Changing a minibinder against the copper chaperone PCu(A)C

The target is the copper chaperone PCu(A)C from Sphingomonas, or possibly one domain of it.

Target sequence: MGVRRMRRFSMIVTVAALSACTPAGTLSADNAWVRLPAVAGQPGAAYFTVQGGATADTLLAVSSRAALKAELHENMKGEHGMMSMAPLKDVAVPAGGKLAFAPGGRHVMLFSIGPAVKPGQTVPLQLSFASGKTLQLDAKVVGAGDPAPGS

Starting binder sequence: DMVKKIYETIPLVDELRKKGFVSKKDANEAIKLLKELAEAVKKGDEKEAKKALIKFHKVLNRIEEKAGEQPVLEIFYFLFF

A model of the two together, with the target as the first chain:
Amino acid sequence: MGVRRMRRFSMIVTVAALSACTPAGTLSADNAWVRLPAVAGQPGAAYFTVQGGATADTLLAVSSRAALKAELHENMKGEHGMMSMAPLKDVAVPAGGKLAFAPGGRHVMLFSIGPAVKPGQTVPLQLSFASGKTLQLDAKVVGAGDPAPGS
Amino acid sequence: DMVKKIYETIPLVDELRKKGFVSKKDANEAIKLLKELAEAVKKGDEKEAKKALIKFHKVLNRIEEKAGEQPVLEIFYFLFF
């Protein structure tokens, strides 16, 4: 199965080089990771970056077989220090633009993450777009108290 | 049912304190304000409920700043909807 693991280590590097032969503006995503909840049974969070393609698109949903439900959310601070966490029905991806899901901003709220999911593992995320395109990411899992990957 | 959800989060705040994600001072203040909010909601006292909620959000801001990028706010998601 060079198909399953080789894509992450060898094929991803080689495929990334082959993908670099395509024009800039191919819809893509990277830097996927999941933070496990601080309290067991509560939601965790997933993050990633989307690079817009040649045409505008819209991120409609994220899913993972490692969680029962996933919702798009955005943290905001309002007047008088009032915090809010608003659900996002969908998120615009401008042509050639960058859409970040990062701590303190947009995130995917993951409900009922399977108890077998441990720090150091990866879990799949599937991003679904209005164009009908889908992207599959391998998200690195960190514990609630761990630093973000690559920090 | 809002009251029930509020009371169900109090033990979760204590768990965050035990695990070191929230200080004892911040946890105690959050729990106090959650109880005040629950009582105001139970009585239908919208003015006191709003006042308690505003104070609670100030405590949440402080907790978020100290917790960094840790997902401590997700236990209160029902208060944002």

Every structure and binding outcome here comes from computation, not from measurement.

We begin with two replacements in the binder, N61->E and F80->K. This mutant is predicted to stabilize the complex greatly. N61, on helix 3, hydrogen-bonds to the backbone of the target's G81 and leans on M83, whereas the glutamate forms a salt bridge with the target's K77. In the binder's tail, F80 rests on target residues M83, S84 and M85, but the lysine finds no lasting partner. The pose also shifts, bringing binder L12 and K19 against the target's V39 and binder L53 against its M82. The charge pair may help, though we cannot separate it from the tail change. We keep both replacements, and this becomes our reference.

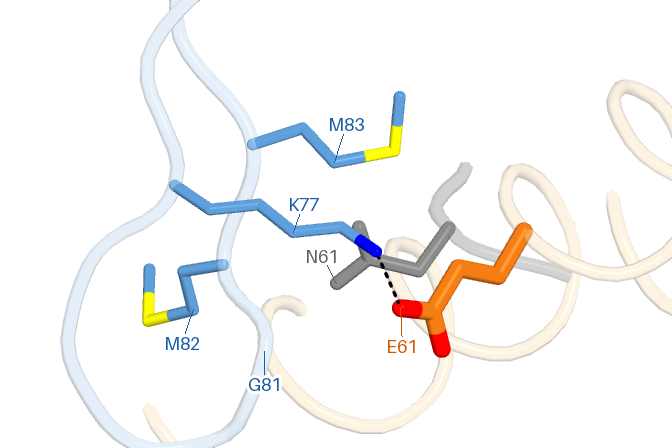
N61->E near target K77, G81, M82 and M83, with the old side chain gray, the new one orange and target residues blue. The close-ups each come from a single predicted structure, whose polar contacts are dashed; the text follows the consensus of the predictions, so the two can differ.

Next come F76->V and K80->I, which are predicted to destabilize the complex severely. F76, on helix 4, lies against the target's M83 and M85, while K80 has no regular contact. The mutant gives no reliable pose. Valine is short and less suited to a helix, so it may fail to reach those methionines.

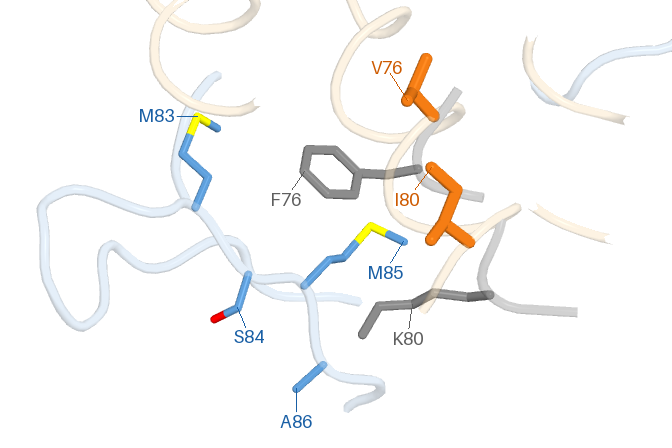
F76->V and K80->I beside target M83, S84, M85 and A86.

With L60->V and E74->F, we again see a large predicted destabilization. Binder L60 only grazes the target's M83, and valine loses even that. In the reference, E74 on helix 4 nestles against target P37, A38 and Q42 and hydrogen-bonds to the backbone of A38 and V39. A phenylalanine side chain cannot make those bonds. It settles among target P43, G44, A45, M85, H107 and M109, the pose moves, and helix 1 loses contacts with the target's V39. Touching more residues need not make up for lost hydrogen bonds.

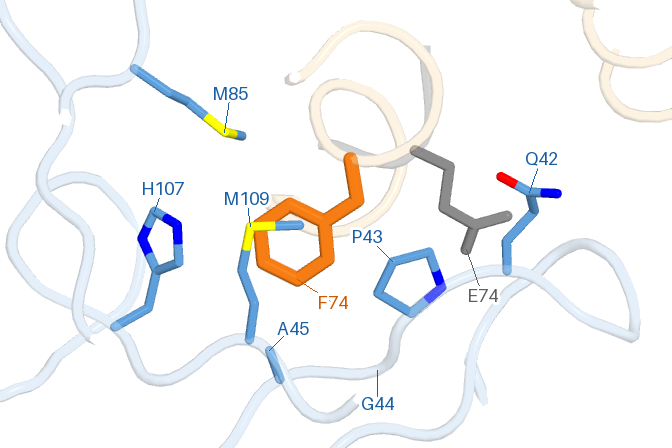
E74->F among target Q42, P43, G44, A45, M85, H107 and M109.

Now take E69->Y with E74->D. The pair is predicted to destabilize the complex strongly. Binder E69 hydrogen-bonds to the target's Y47, N75 and G104 backbone, while tyrosine simply lies against P103 and G104. Aspartate keeps the backbone bonds to target A38 and V39 but no longer touches P37. Its shorter reach may strain the fit, although the tyrosine could also be responsible.

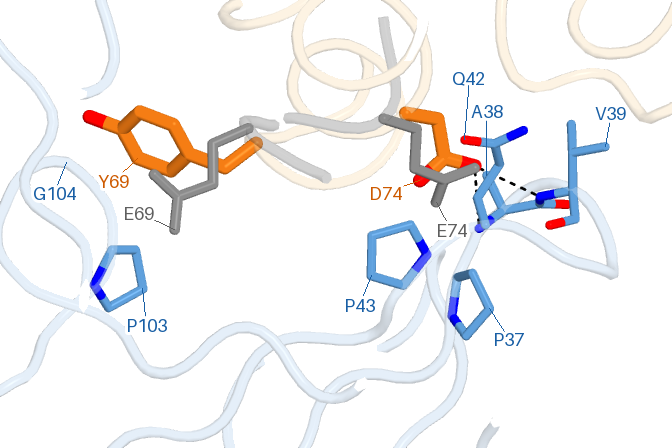
E74->D and E69->Y with target P37, A38, V39, Q42, P43, P103 and G104.

The mutant carrying K19->F and F76->L is predicted to be much less stable in complex. K19, on helix 1, rests on the target's V39, and F76 covers its M83 and M85. No dependable pose emerges, so contacts cannot explain the result. Hydrophobic character alone evidently does not suffice at one or both positions.

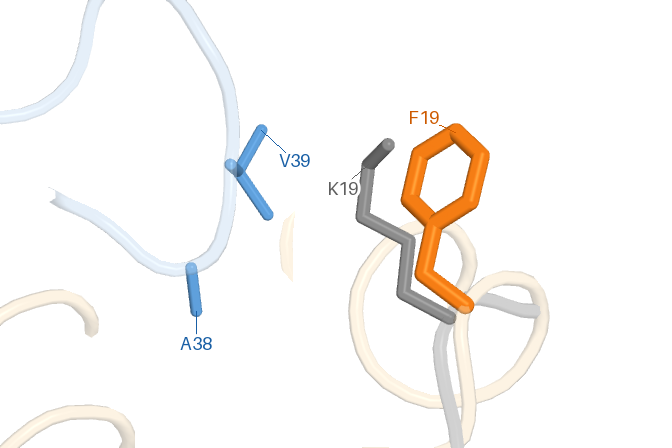
K19->F, laid onto the reference pose, near target A38 and V39.

What about H57->D with Q70->L? Here the prediction is a heavy destabilization. Binder H57 sits against target M82 and M83 and hydrogen-bonds to the M83 backbone. Binder Q70 touches target R35, P37 and A144 and bonds to the P43 backbone. The mutant's placement is uncertain, but leucine has no polar group for such a bond, and aspartate would bring a charge close to two methionines.

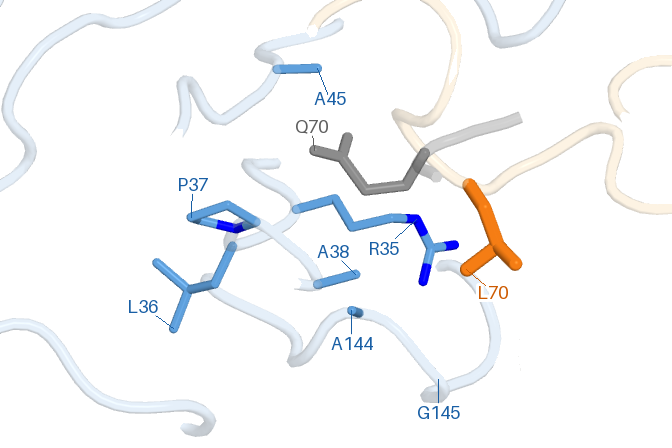
Q70->L with target R35, L36, P37, A38, A45, A144 and G145.

We turn to E8->A and F76->M, which together are predicted to stabilize the complex. Binder position 8 makes no persistent contact before or after. M76 keeps the target's M83 and M85 and adds S84. Meanwhile binder Y77 reaches target M85, and binder E69 trades its bonds to target N75 and G104 for a salt bridge with R35. A long, unbranched side chain plausibly follows this strand better than phenylalanine, valine or leucine, though an indirect effect of the alanine is possible. Both replacements enter the reference.

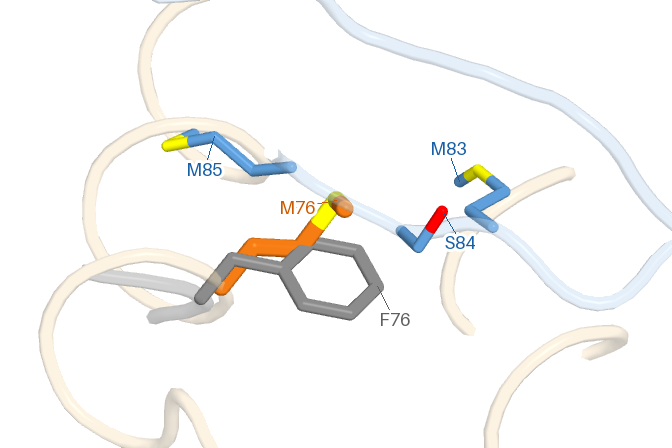
F76->M against target M83, S84 and M85.

Combining F21->L with E74->R is predicted to destabilize the complex markedly. F21, in the loop after helix 1, touches the target's A38 and A144, and leucine offers less surface. Arginine reverses the charge at binder position 74 and cannot accept hydrogen bonds from backbone amides. With no trustworthy pose, these remain chemical inferences.

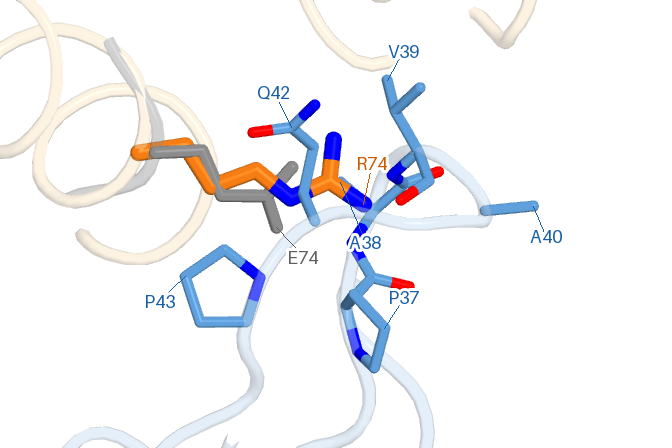
E74->R, laid onto the reference pose, near target P37, A38, V39, A40, Q42 and P43.

For E15->L and E74->G, the predicted destabilization is also large. Leucine on helix 1 touches the target's V39, just as E15 does. Glycine, however, gives up both backbone hydrogen bonds and only brushes target Q42. Binder Y77 also leaves target M85. The missing glutamate is the likelier cause, and glycine may loosen helix 4 as well.

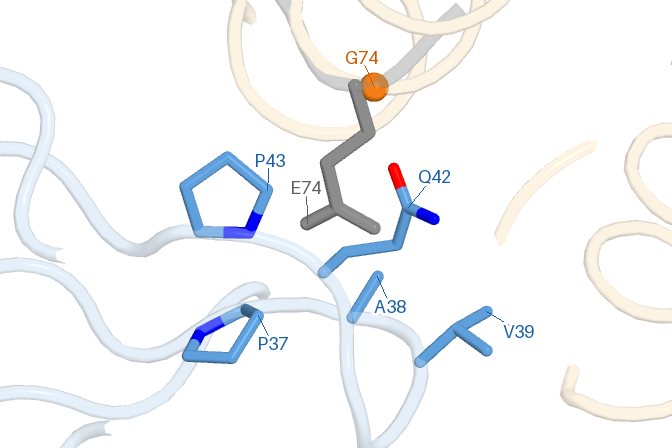
E74->G beside target P37, A38, V39, Q42 and P43.

Then we pair F21->H with E74->D, and the complex is predicted to lose a great deal of stability. Histidine puts a polar ring where F21 meets the target's A38 and A144. Aspartate keeps the charge of E74 with one carbon less reach. No convincing pose results, so we cannot tell which matters more.

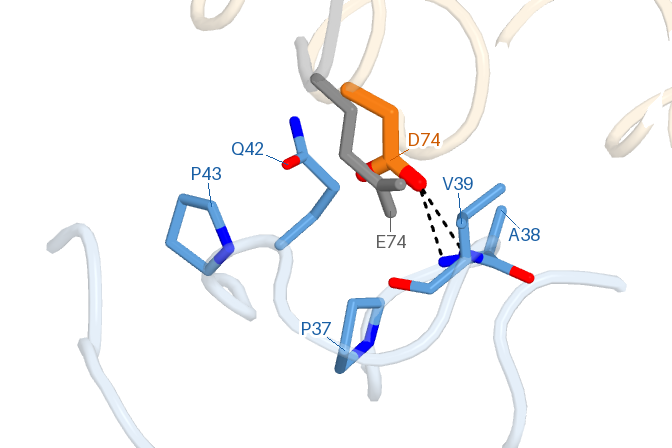
E74->D beside target P37, A38, V39, Q42 and P43.

E15->M together with E74->L is predicted to destabilize the complex. Methionine preserves the contact with the target's V39. Leucine lies against target Q42 and P43 but cannot hydrogen-bond to the loop, and binder L12 comes away from V39 and Q42. Binder L73 gains target M109, which apparently does not compensate.

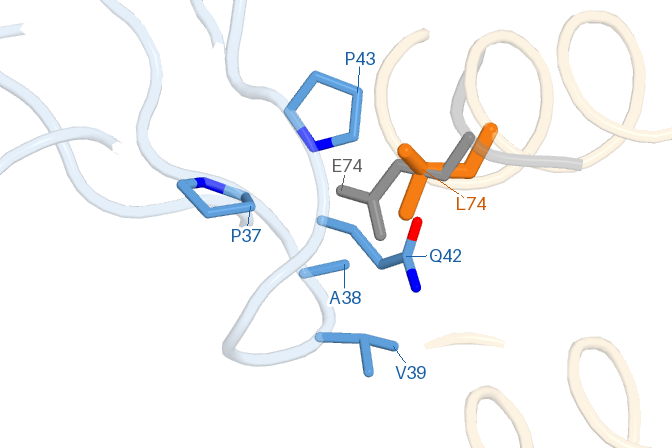
E74->L beside target P37, A38, V39, Q42 and P43.

Consider L12->A and E69->S, a mutant predicted to destabilize the complex substantially. Alanine loses the hold of L12 on target V39 and Q42, and binder K19 slips off V39 too. Serine gives up the salt bridge to target R35 and the hydrogen bond to Y47, and hardly reaches P103. Both side chains may simply be too small.

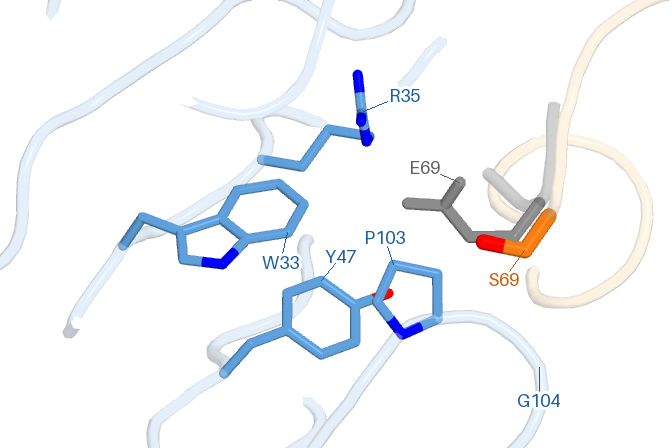
E69->S near target W33, R35, Y47, P103 and G104.

A sharp destabilization is predicted for L12->K with E74->L. Lysine brings a charge to where L12 covers the target's V39 and Q42, and leucine again removes the carboxylate that binds the neighboring backbone. The pose is unresolved. This mutant fares worse than the earlier one with L74, which hints that the lysine carries its own cost.

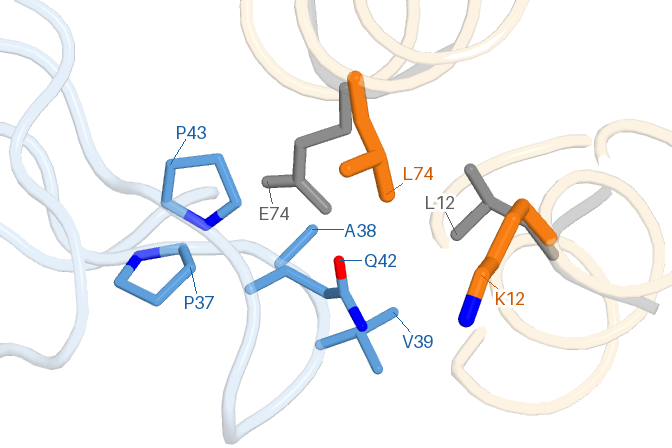
E74->L and L12->K with target P37, A38, V39, Q42 and P43.

Next, L12->F and Q70->E are predicted to destabilize the complex considerably. Phenylalanine touches the same target residues as leucine, V39 and Q42. Glutamate stays against target R35 and P37 but loses A144 and the hydrogen bond to the P43 backbone, probably because it cannot donate to a carbonyl as glutamine can. Binder E69 also loses its salt bridge to target R35.

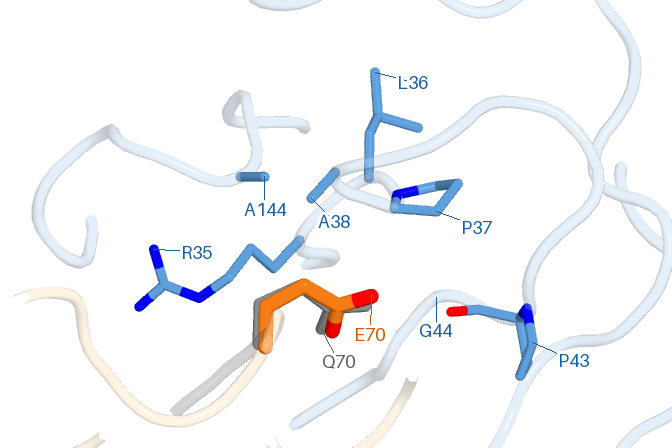
Q70->E among target R35, L36, P37, A38, P43, G44 and A144.

With L60->Q and L73->M, the prediction is a less stable complex. M73 retains the contacts of leucine with target M85 and H107. Glutamine leaves the target's M83, binder H57 loses its contact and hydrogen bond there, and binder L53 leaves target M82. This suggests that L60 helps seat helix 3 on the methionine strand.

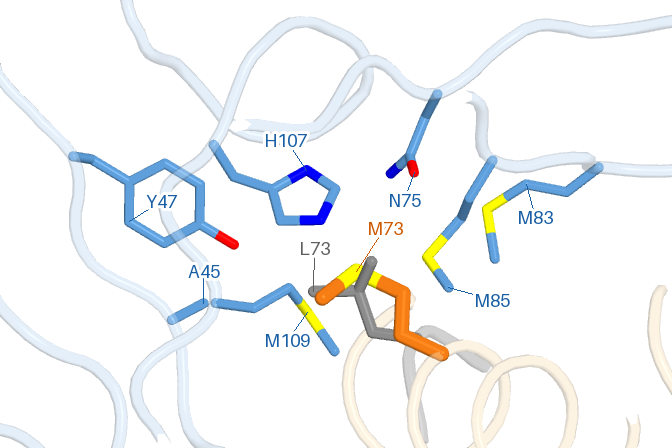
L73->M among target A45, Y47, N75, M83, M85, H107 and M109.

The replacements P11->N and K25->E are predicted to leave the stability of the complex essentially unchanged. Neither position, on helices 1 and 2, holds a contact with the target before or after, which fits that result. The reference stays as it is.

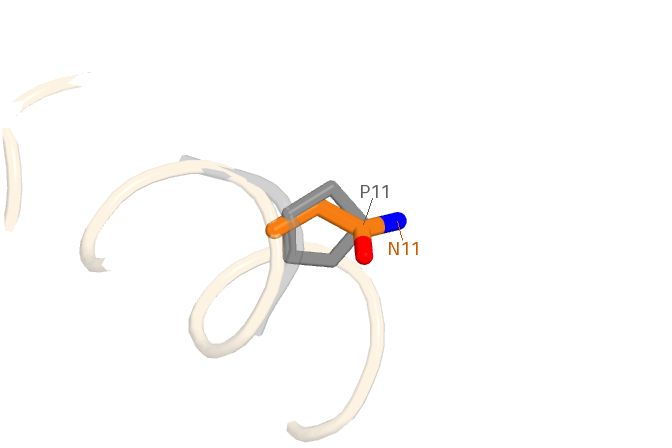
P11->N, with no target residue near enough to be drawn.

Now we try E69->V and F78->M. This mutant is predicted to stabilize the complex. Valine keeps only the contact with target P103, giving up R35 and Y47, while M78 skims target Q42 as phenylalanine does. Binder F21 gains target G145, and binder Q70 loses P37 and A144. These contacts do not readily explain the gain, but they show that the salt bridge to R35 is dispensable here. We carry both replacements into the reference.

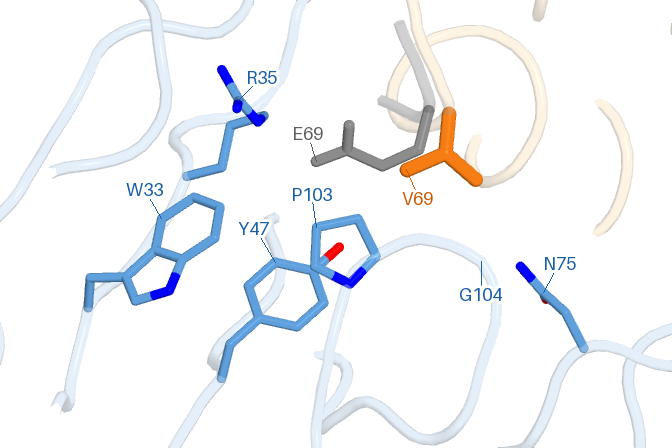
E69->V near target W33, R35, Y47, N75, P103 and G104.

L12->F returns, this time with V72->L, and is predicted to destabilize the complex. The ring again touches target V39 and Q42. L72 makes fuller contact with target M83 than valine does, while binder F21 loses target G145. The contacts give no clear cause, though the extra bulk may disturb the fit.

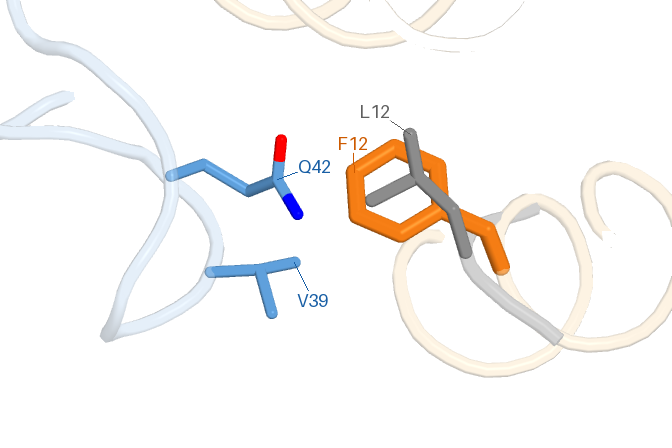
L12->F against target V39 and Q42.

For E15->Y with E74->M, we find a major predicted destabilization. Tyrosine puts a large ring where E15 meets the target's V39. Methionine has the reach of glutamate but lacks its carboxylate for binding the backbone of target A38 and V39. No credible pose is available to check either effect.

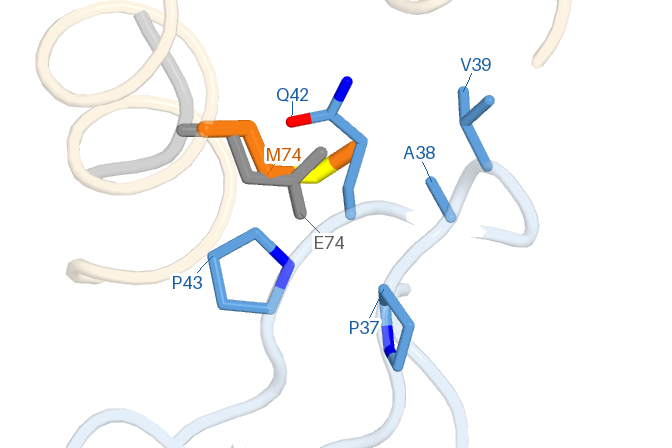
E74->M beside target P37, A38, V39, Q42 and P43.

The best design overall carries E8->A, N61->E, E69->V, F76->M, F78->M and F80->K. Its interface is modelled with confidence, and it is predicted to form a far more stable complex than the starting binder.

Final binder sequence: DMVKKIYATIPLVDELRKKGFVSKKDANEAIKLLKELAEAVKKGDEKEAKKALIKFHKVLERIEEKAGVQPVLEIMYMLKF

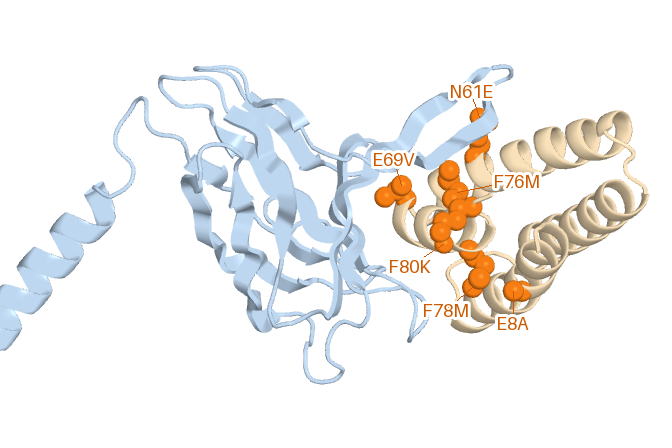
The whole final complex, with the target pale blue, the binder pale orange and side chains that differ from the start as orange spheres.

So what does this target want? Since the replacements come in pairs, the lessons rest on patterns. At the target loop from P37 to P43, the predictions favor polar side chains that bind backbone: binder E74 for A38 and V39, and binder Q70 for P43. Every mutant that changes either fares worse, even with aspartate at 74. Around them, binder L12, E15, L16 and K19 cover the target's V39, and binder F21 covers its A38, A144 and G145.

Along the target's M82 to M85 strand, the predictions favor mostly nonpolar side chains: binder L53, I54, L60 and a flexible M76, with H57 adding a backbone hydrogen bond. Binder L73 and Y77 extend this patch to target H107, M109 and F111. Binder E61 and K80 are favored as a pair, although E61 ends up against target M83 without its earlier salt bridge, and a compact valine serves at binder position 69. The predictions argue against mutants that replace leucine at 12 or 60, put a branched aliphatic side chain at 76, or trade the backbone hydrogen bonds for hydrophobic bulk.